# Fitting a helical minibinder to a MalT-like TPR surface

The target is a MalT-like TPR region domain-containing protein from Actinomycetes, possibly a single domain of it. Its largely helical site poses a problem of mixed chemistry: nonpolar side chains lie among glutamates, a histidine and an arginine. A partner must cover the greasy patches without stranding the neighboring charges away from water. The binder is a three-helix protein of 75 residues.

Target sequence: MLDEMQREATELFQAGEYTHALAEFSVLREIRARREGPYSLMCLCNLHDVIRCLVHLGKWEACEPLCRDLLAKYMFTHGPTDPDTVDVVGHMATTLSGLGRHTEAAELYGRTADALAAAGQHRKALVMRDAAAAALAGAPTARP

Starting design: MDEFASDEGRRSSREIRERLEAALESLAARGPDLSREELAAELAEIIERIAELVEGDPSFDVRPFLKSIREILEQ

Co-folded model of the target and the binder:
């Protein structure tokens, strides 16, 4: 059941059926949290899937606490420069901007840029610094 | 370790499924009168109940709930 639901939800997401995918991912996330624990890879992947759906749907108020939760967990399990962690930073910054919290979005991008630069990933750090500047200007960030 | 579900346990699962389906239908009907935060909180509680049933019975079919959940999320 769970593997079939995961495949179906992924196909729905790829087809742009975000509300339908969200329903399946939300159920999957809760089942996997109980079965495998809230830090398990599969649970974190489903939380990430839920966030992607909410971002596409513009559901900022629901998205913000989930982004905060996943980002904290990815910081622990993957570290600040992991591609999955950086992807969630982008979702959180988009969510914060959707809520009018542009300074917070810029600060998040700035901290991520600093971490990337410290890890020697200077091109990626520049992308994050440009995103921080765009957030302060009130403009949408460049898509990665 | 395999344990067989009792007849009472299976009947209880059916009754609980029917109550959850009714709860989702009620939530969908009341949705226009609820704030988005209230609607999301009530839906999250129902999804938690569904996941508890699956934890206790991995063969429990969640697919009948997905249509109702989607309808609520579309509000």

All structures and outcomes here come from computational prediction of the interface, not from measurement. The starting design meets the target with its second and third helices and serves as the first running best. Each trial is made from the running best and compared with it, and every replacement is in the binder.

## Trial 1. Position 60

The first replacement is F to V at position 60, a loop residue that only grazes the target's M1. It is computed to be strongly unfavorable, leaving no reliable binding arrangement. So faint a contact does not explain the result. The ring may support the binder's own loop in this sequence context.

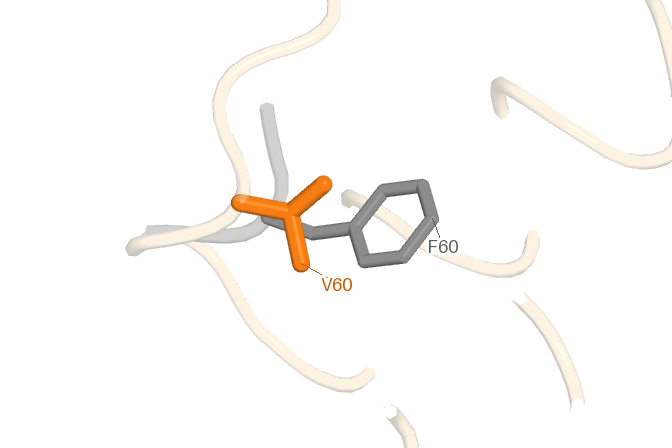
F to V at position 60, with no target residue near enough to draw; close-ups show the old side chain in gray, the new one in orange and target residues in blue. Only one of the repeated predictions is pictured each time, with dashes for its possible hydrogen bonds; the text goes by what most predictions agree on, which may be fewer bonds.

## Trial 2. Positions 51 and 73

This trial combines A to L at position 51 with L to S at position 73. A51 lies against the target's E30 and I31, while L73 touches the target's L22 and A23 and makes a backbone hydrogen bond with its K59.

The modelled interaction gets much weaker, and the binder cannot be placed with confidence. Leucine may crowd a close approach between helices, while serine gives up nonpolar surface. Either could be responsible.

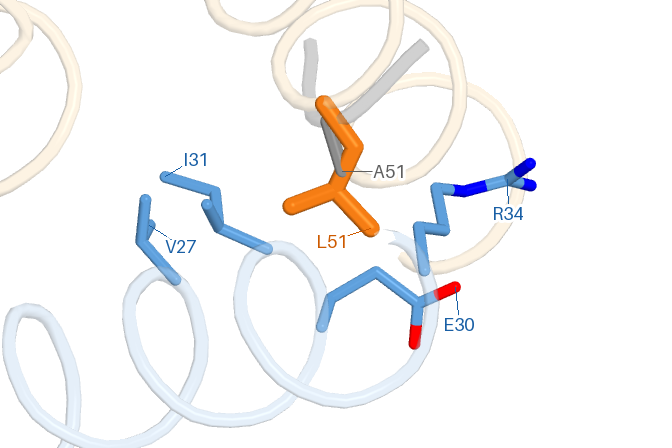
A to L at position 51, overlaid on the earlier design's pose, with target V27, E30, I31 and R34.

## Trial 3. Positions 55 and 66

E to S at position 55 accompanies L to E at position 66. E55 forms a salt bridge with the target's R34, and L66 rests on the target's M5, E24 and V27.

The pair is computed to be highly unfavorable, with no dependable complex. A carboxylate at 66 would face both nonpolar groups and the target's negative E24, a plausible cost, though the loss of charge at 55 cannot be separated from it.

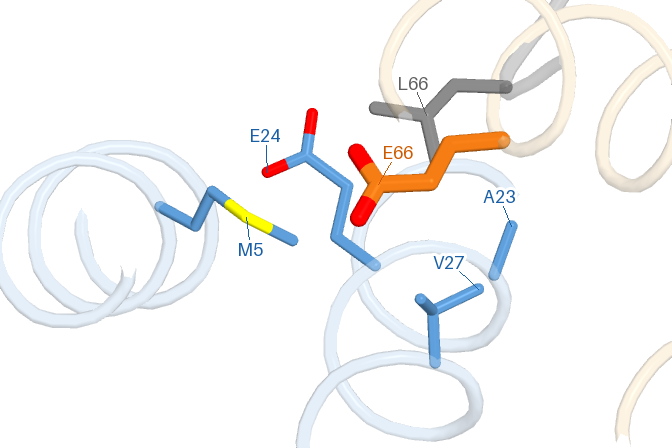
L to E at position 66, with target M5, A23, E24 and V27.

## Trial 4. Positions 37 and 66

Here the replacements are E to V at position 37 and L to S at position 66. E37 just brushes the target's E61, whereas L66 covers its M5, E24 and V27.

A far weaker modelled interaction follows, again without a settled placement. Serine adds no charge, so lost nonpolar bulk at 66 could explain both this trial and the previous one. Valine at 37 may also contribute.

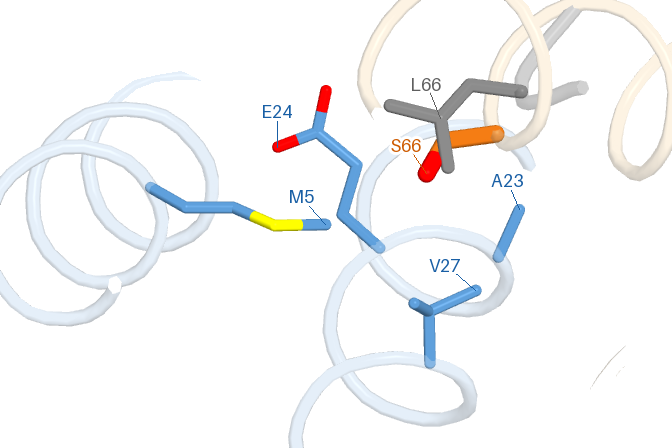
L to S at position 66, with target M5, A23, E24 and V27.

## Trial 5. Positions 63 and 74

R to T at position 63 is paired with E to V at position 74. R63 makes a salt bridge with the target's E4, and E74 leans on the target's T19.

Together they are computed to be very unfavorable, and the binder's position becomes uncertain. Threonine cannot make the salt bridge, and both new residues are β-branched, which helices tend to disfavor.

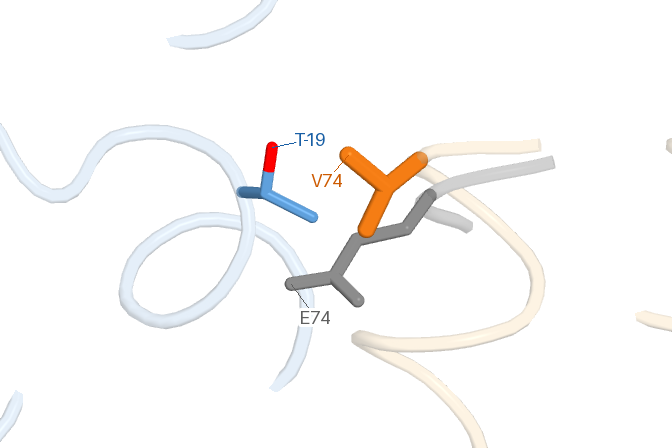
E to V at position 74, with target T19.

## Trial 6. Positions 65 and 66

The next replacements are F to L at position 65 and L to I at position 66. F65 has no persistent contact with the target, while L66 touches its M5, E24 and V27.

The modelled interaction gets stronger, and this variant becomes the running best. I66 keeps the target's E24 and V27 and exchanges M5 for A23, while L65 stays out of contact. The binder's V62 loses the target's M1 and V27, and L73 loses its hydrogen bond to the target's K59. Isoleucine may preserve nonpolar bulk in a better-fitting shape, or L65 may adjust the binder's core. The credit cannot be divided.

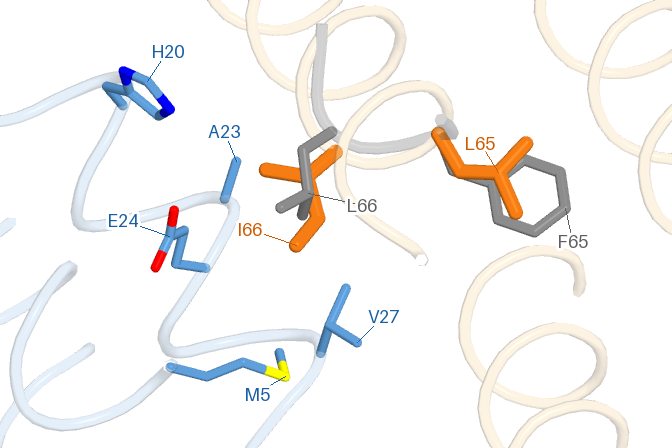
L to I at position 66 and F to L at position 65, with target M5, H20, A23, E24 and V27.

## Trial 7. Positions 47 and 70

I to A at position 47 comes with R to K at position 70. I47 spans the target's S26, V27 and E30, and R70 lies along its T19 and H20.

This combination is computed to be strongly unfavorable. The binder shifts, and A47 no longer reaches the target's E30. K70 touches the target's H20 and forms a salt bridge with its E24, while the bridge to the target's R34 passes from the binder's E52 to E48. The binder's L43 and I50 pick up the target's L22 and V27, respectively. These gains apparently fail to offset the altered fit, which may stem from the smaller residue at 47.

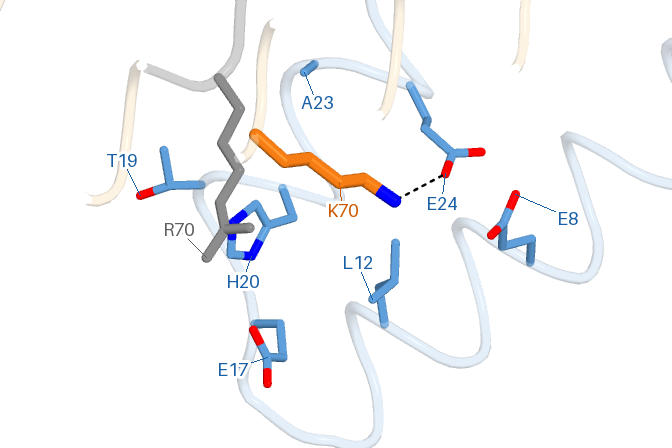
R to K at position 70, with nearby target residues including T19, H20, A23 and E24.

## Trial 8. Positions 51 and 66

This variant carries A to I at position 51 and I to A at position 66. In the running best, A51 meets the target's E30, I31 and R34, and I66 meets its A23, E24 and V27.

The modelled interaction weakens sharply, with no trustworthy arrangement. Bulk is added where the helices seem to lie close and removed where it covers nonpolar surface. Both echo earlier trials, but neither is isolated.

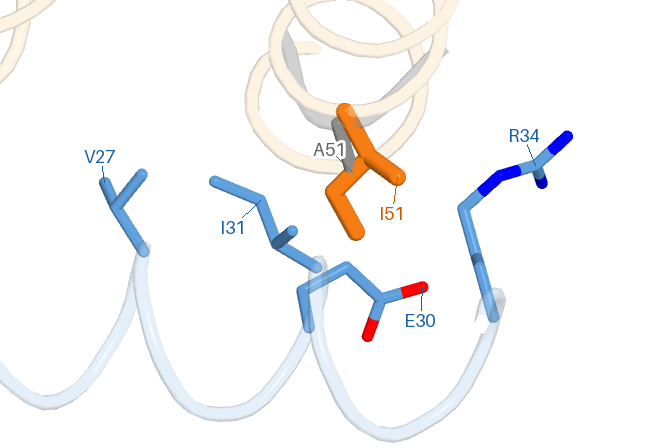
A to I at position 51, overlaid on the earlier design's pose, with target V27, E30, I31 and R34.

## Trial 9. Positions 60 and 70

F to L at position 60 joins R to I at position 70. F60 is only marginally in touch with the target's M1, and R70 contacts its T19 and H20.

The result is computed to be highly unfavorable, and no convincing complex emerges. A branched isoleucine may fit poorly beside the target's H20, but the change at 60 could be enough, given trial 1.

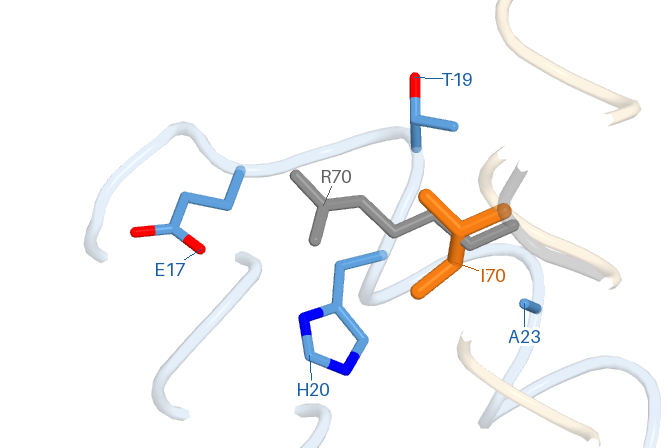
R to I at position 70, with target E17, T19, H20 and A23.

## Trial 10. Position 47

The sole replacement is I to T at position 47, where isoleucine covers the target's S26, V27 and E30.

The modelled interaction gets much weaker. T47 retains the target's V27 and E30 but loses S26. The binder's I50 gains the target's V27, and L73 lets go of the target's A23. Threonine keeps the branching while being smaller and more polar, so this position probably needs substantial hydrocarbon, in agreement with trial 7.

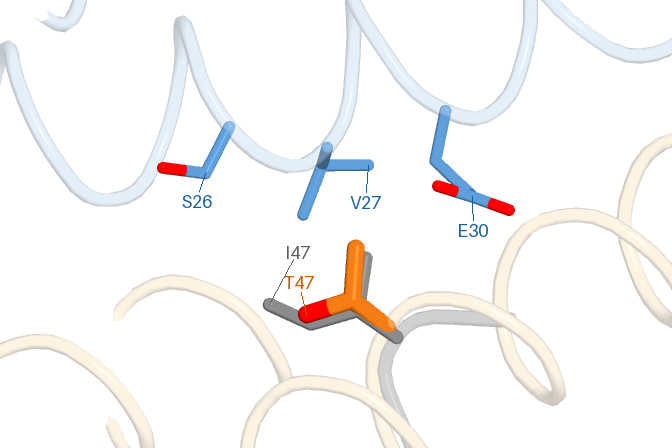
I to T at position 47, with target S26, V27 and E30.

## Trial 11. Positions 63 and 74

R to S at position 63 is combined with E to P at position 74. R63 now forms salt bridges with the target's E4 and E8, and E74 contacts the target's T19.

Computed to be very unfavorable, the pair leaves the binding geometry unresolved. As in trial 5, an acidic patch loses its positive partner. Proline may also disturb the end of the binder's helix.

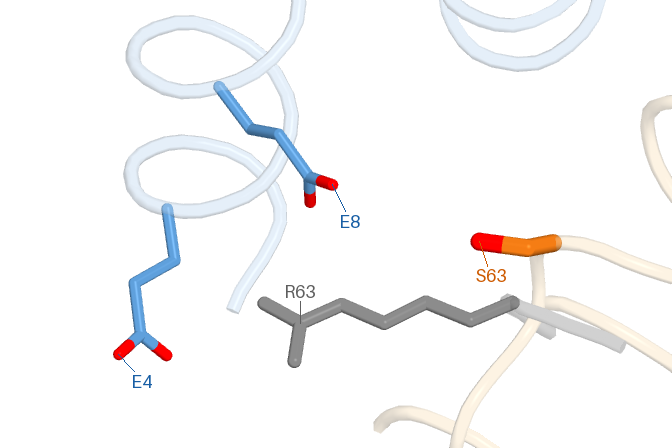
R to S at position 63, with target E4 and E8.

## Trial 12. Position 70

This trial makes one replacement, R to A at position 70. The arginine rests against the target's T19 and H20.

The change is computed to be favorable and is carried into the running best. A70 keeps only the contact with the target's H20. A small, helix-favoring residue may sit more comfortably here than a long, flexible one that loses freedom on binding. That would also fit the lysine and isoleucine variants, although both carried other changes.

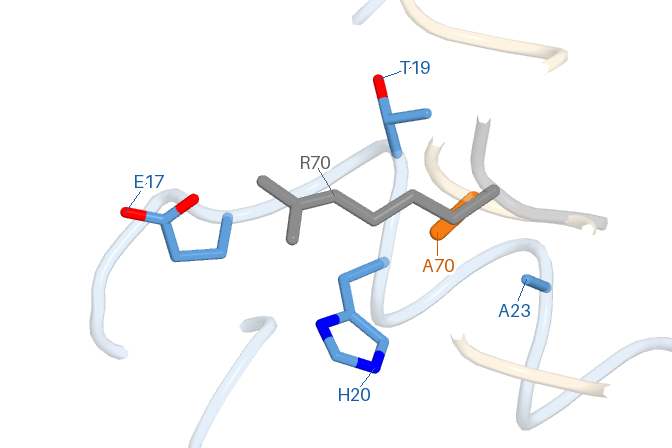
R to A at position 70, with target E17, T19, H20 and A23.

## Trial 13. Positions 48 and 74

The replacements are E to A at position 48 and E to D at position 74. E48 presses against the target's like-charged E30, and E74 touches the target's T19.

The modelled interaction is essentially unchanged, so the running best stands. A48 only skims the target's E30 and R34, D74 adds a hydrogen bond to its T19, and the binder's E55 loses its salt bridge with the target's R34. Relieved repulsion and lost contacts may cancel, or these polar interactions may count for little.

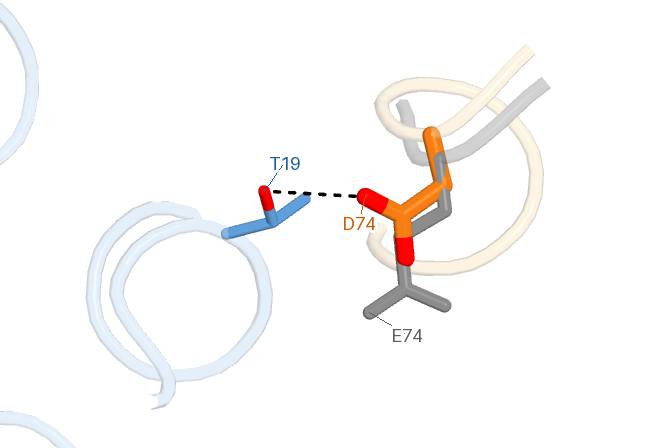
E to D at position 74, with target T19.

## Trial 14. Positions 60 and 62

F to V at position 60 is paired with V to L at position 62. F60 grazes the target's M1, and V62 touches its M5.

The modelled interaction gets stronger, and both replacements enter the running best. V60 and L62 keep the same partners, while the binder's I66 loses the target's V27 and L73 loses a contact with the target's T19. These contacts do not explain the gain. Valine at 60 was strongly unfavorable alone in trial 1, so its effect depends on context. The larger L62 may compensate for the missing ring, though positions 65, 66 and 70 have also changed since then.

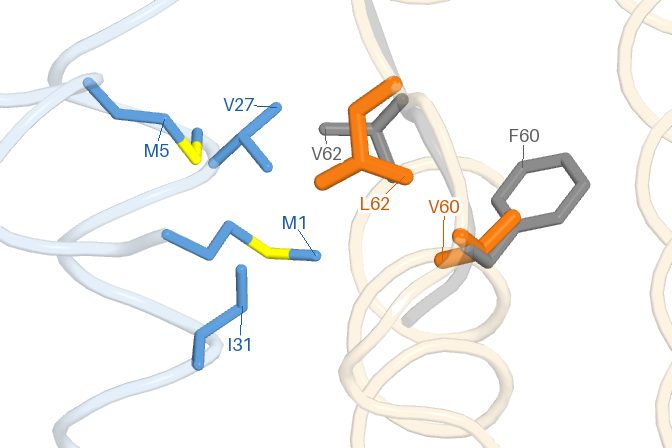
V to L at position 62 and F to V at position 60, with target M1, M5, V27 and I31.

## Trial 15. Positions 33 and 68

D to G at position 33 accompanies S to A at position 68. Neither original residue makes lasting contact with the target.

The pair is computed to be about neutral and is not retained. The new residues also stay clear of the target, which probably explains the tolerance.

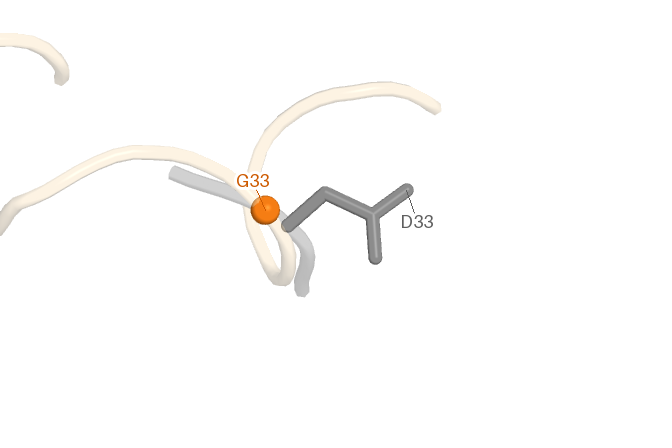
D to G at position 33, with no target residue near enough to draw.

## Trial 16. Positions 36 and 55

This variant has R to K at position 36 and E to D at position 55. R36 has no regular partner on the target, and E55 by now makes only glancing contact with the target's R34.

The modelled interaction holds about level, and the running best remains. K36 brushes the target's E61, and D55 forms a salt bridge with its R34. Such a bridge may gain little, since both charges must give up water to form it.

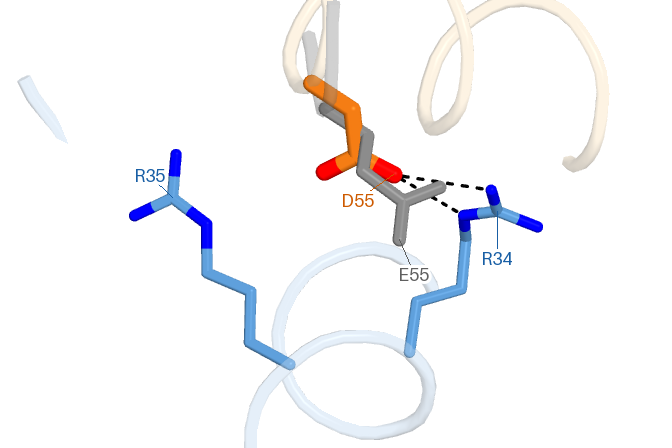
E to D at position 55, with target R34 and R35.

## Trial 17. Positions 37 and 55

E to P at position 37 comes with E to D at position 55. E37 has no stable target contact at this stage, and E55 only skims the target's R34.

The combination is computed to be unfavorable and is set aside. D55 again bridges to the target's R34, and P37 makes no steady contact. Since D55 was tolerated in trial 16, proline is the likelier cause, perhaps through an effect on the binder's second helix.

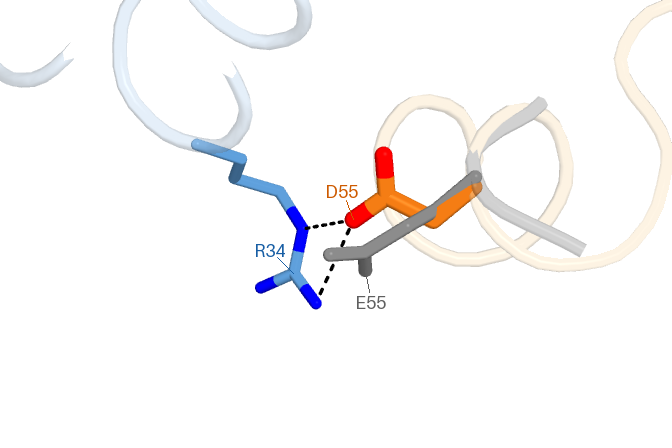
E to D at position 55, with target R34.

## What the target wants from a binder

The overall best is the design from trial 14, which carries V60, L62, L65, I66 and A70. Its modelled interaction is far stronger than that of the starting design, and its interface is predicted with confidence.

Final design: MDEFASDEGRRSSREIRERLEAALESLAARGPDLSREELAAELAEIIERIAELVEGDPSVDLRPLIKSIAEILEQ

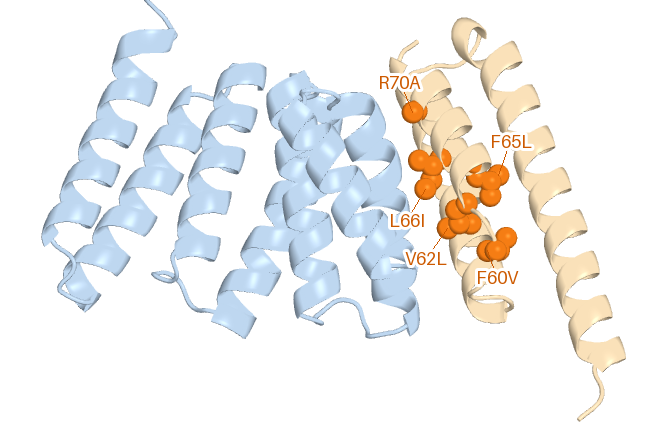
The whole final complex, with the target in pale blue, the binder in pale orange and side chains that differ from the start as orange spheres.

The predictions favor nonpolar side chains of well-matched size along two binder helices. On the second helix, I47 covers the target's S26, V27 and E30, and V54 meets its M1 and I31. On the third, L62 meets the target's M5, I66 its A23 and E24, I69 its A23, and L73 its L22 and A23. Alanine is favored at 70, facing the target's H20, and appears to suit 51, facing its E30, I31 and R34. Around these contacts, the binder's R63 pairs with the target's E4 and E8, E52 pairs with its R34, and E74 touches its T19.

The clearest thing to avoid is a smaller, more polar residue at 47. Paired replacements also argue, less directly, against small or charged residues at 66, bulk at 51, serine at 73, loss of the positive charge at 63 and proline at 37 or 74. Positions 54 and 69, like 52, are never varied, so their roles rest on contacts alone. Position 60 is best chosen together with its neighbors, and an added salt bridge or hydrogen bond does not by itself bring stronger predicted binding.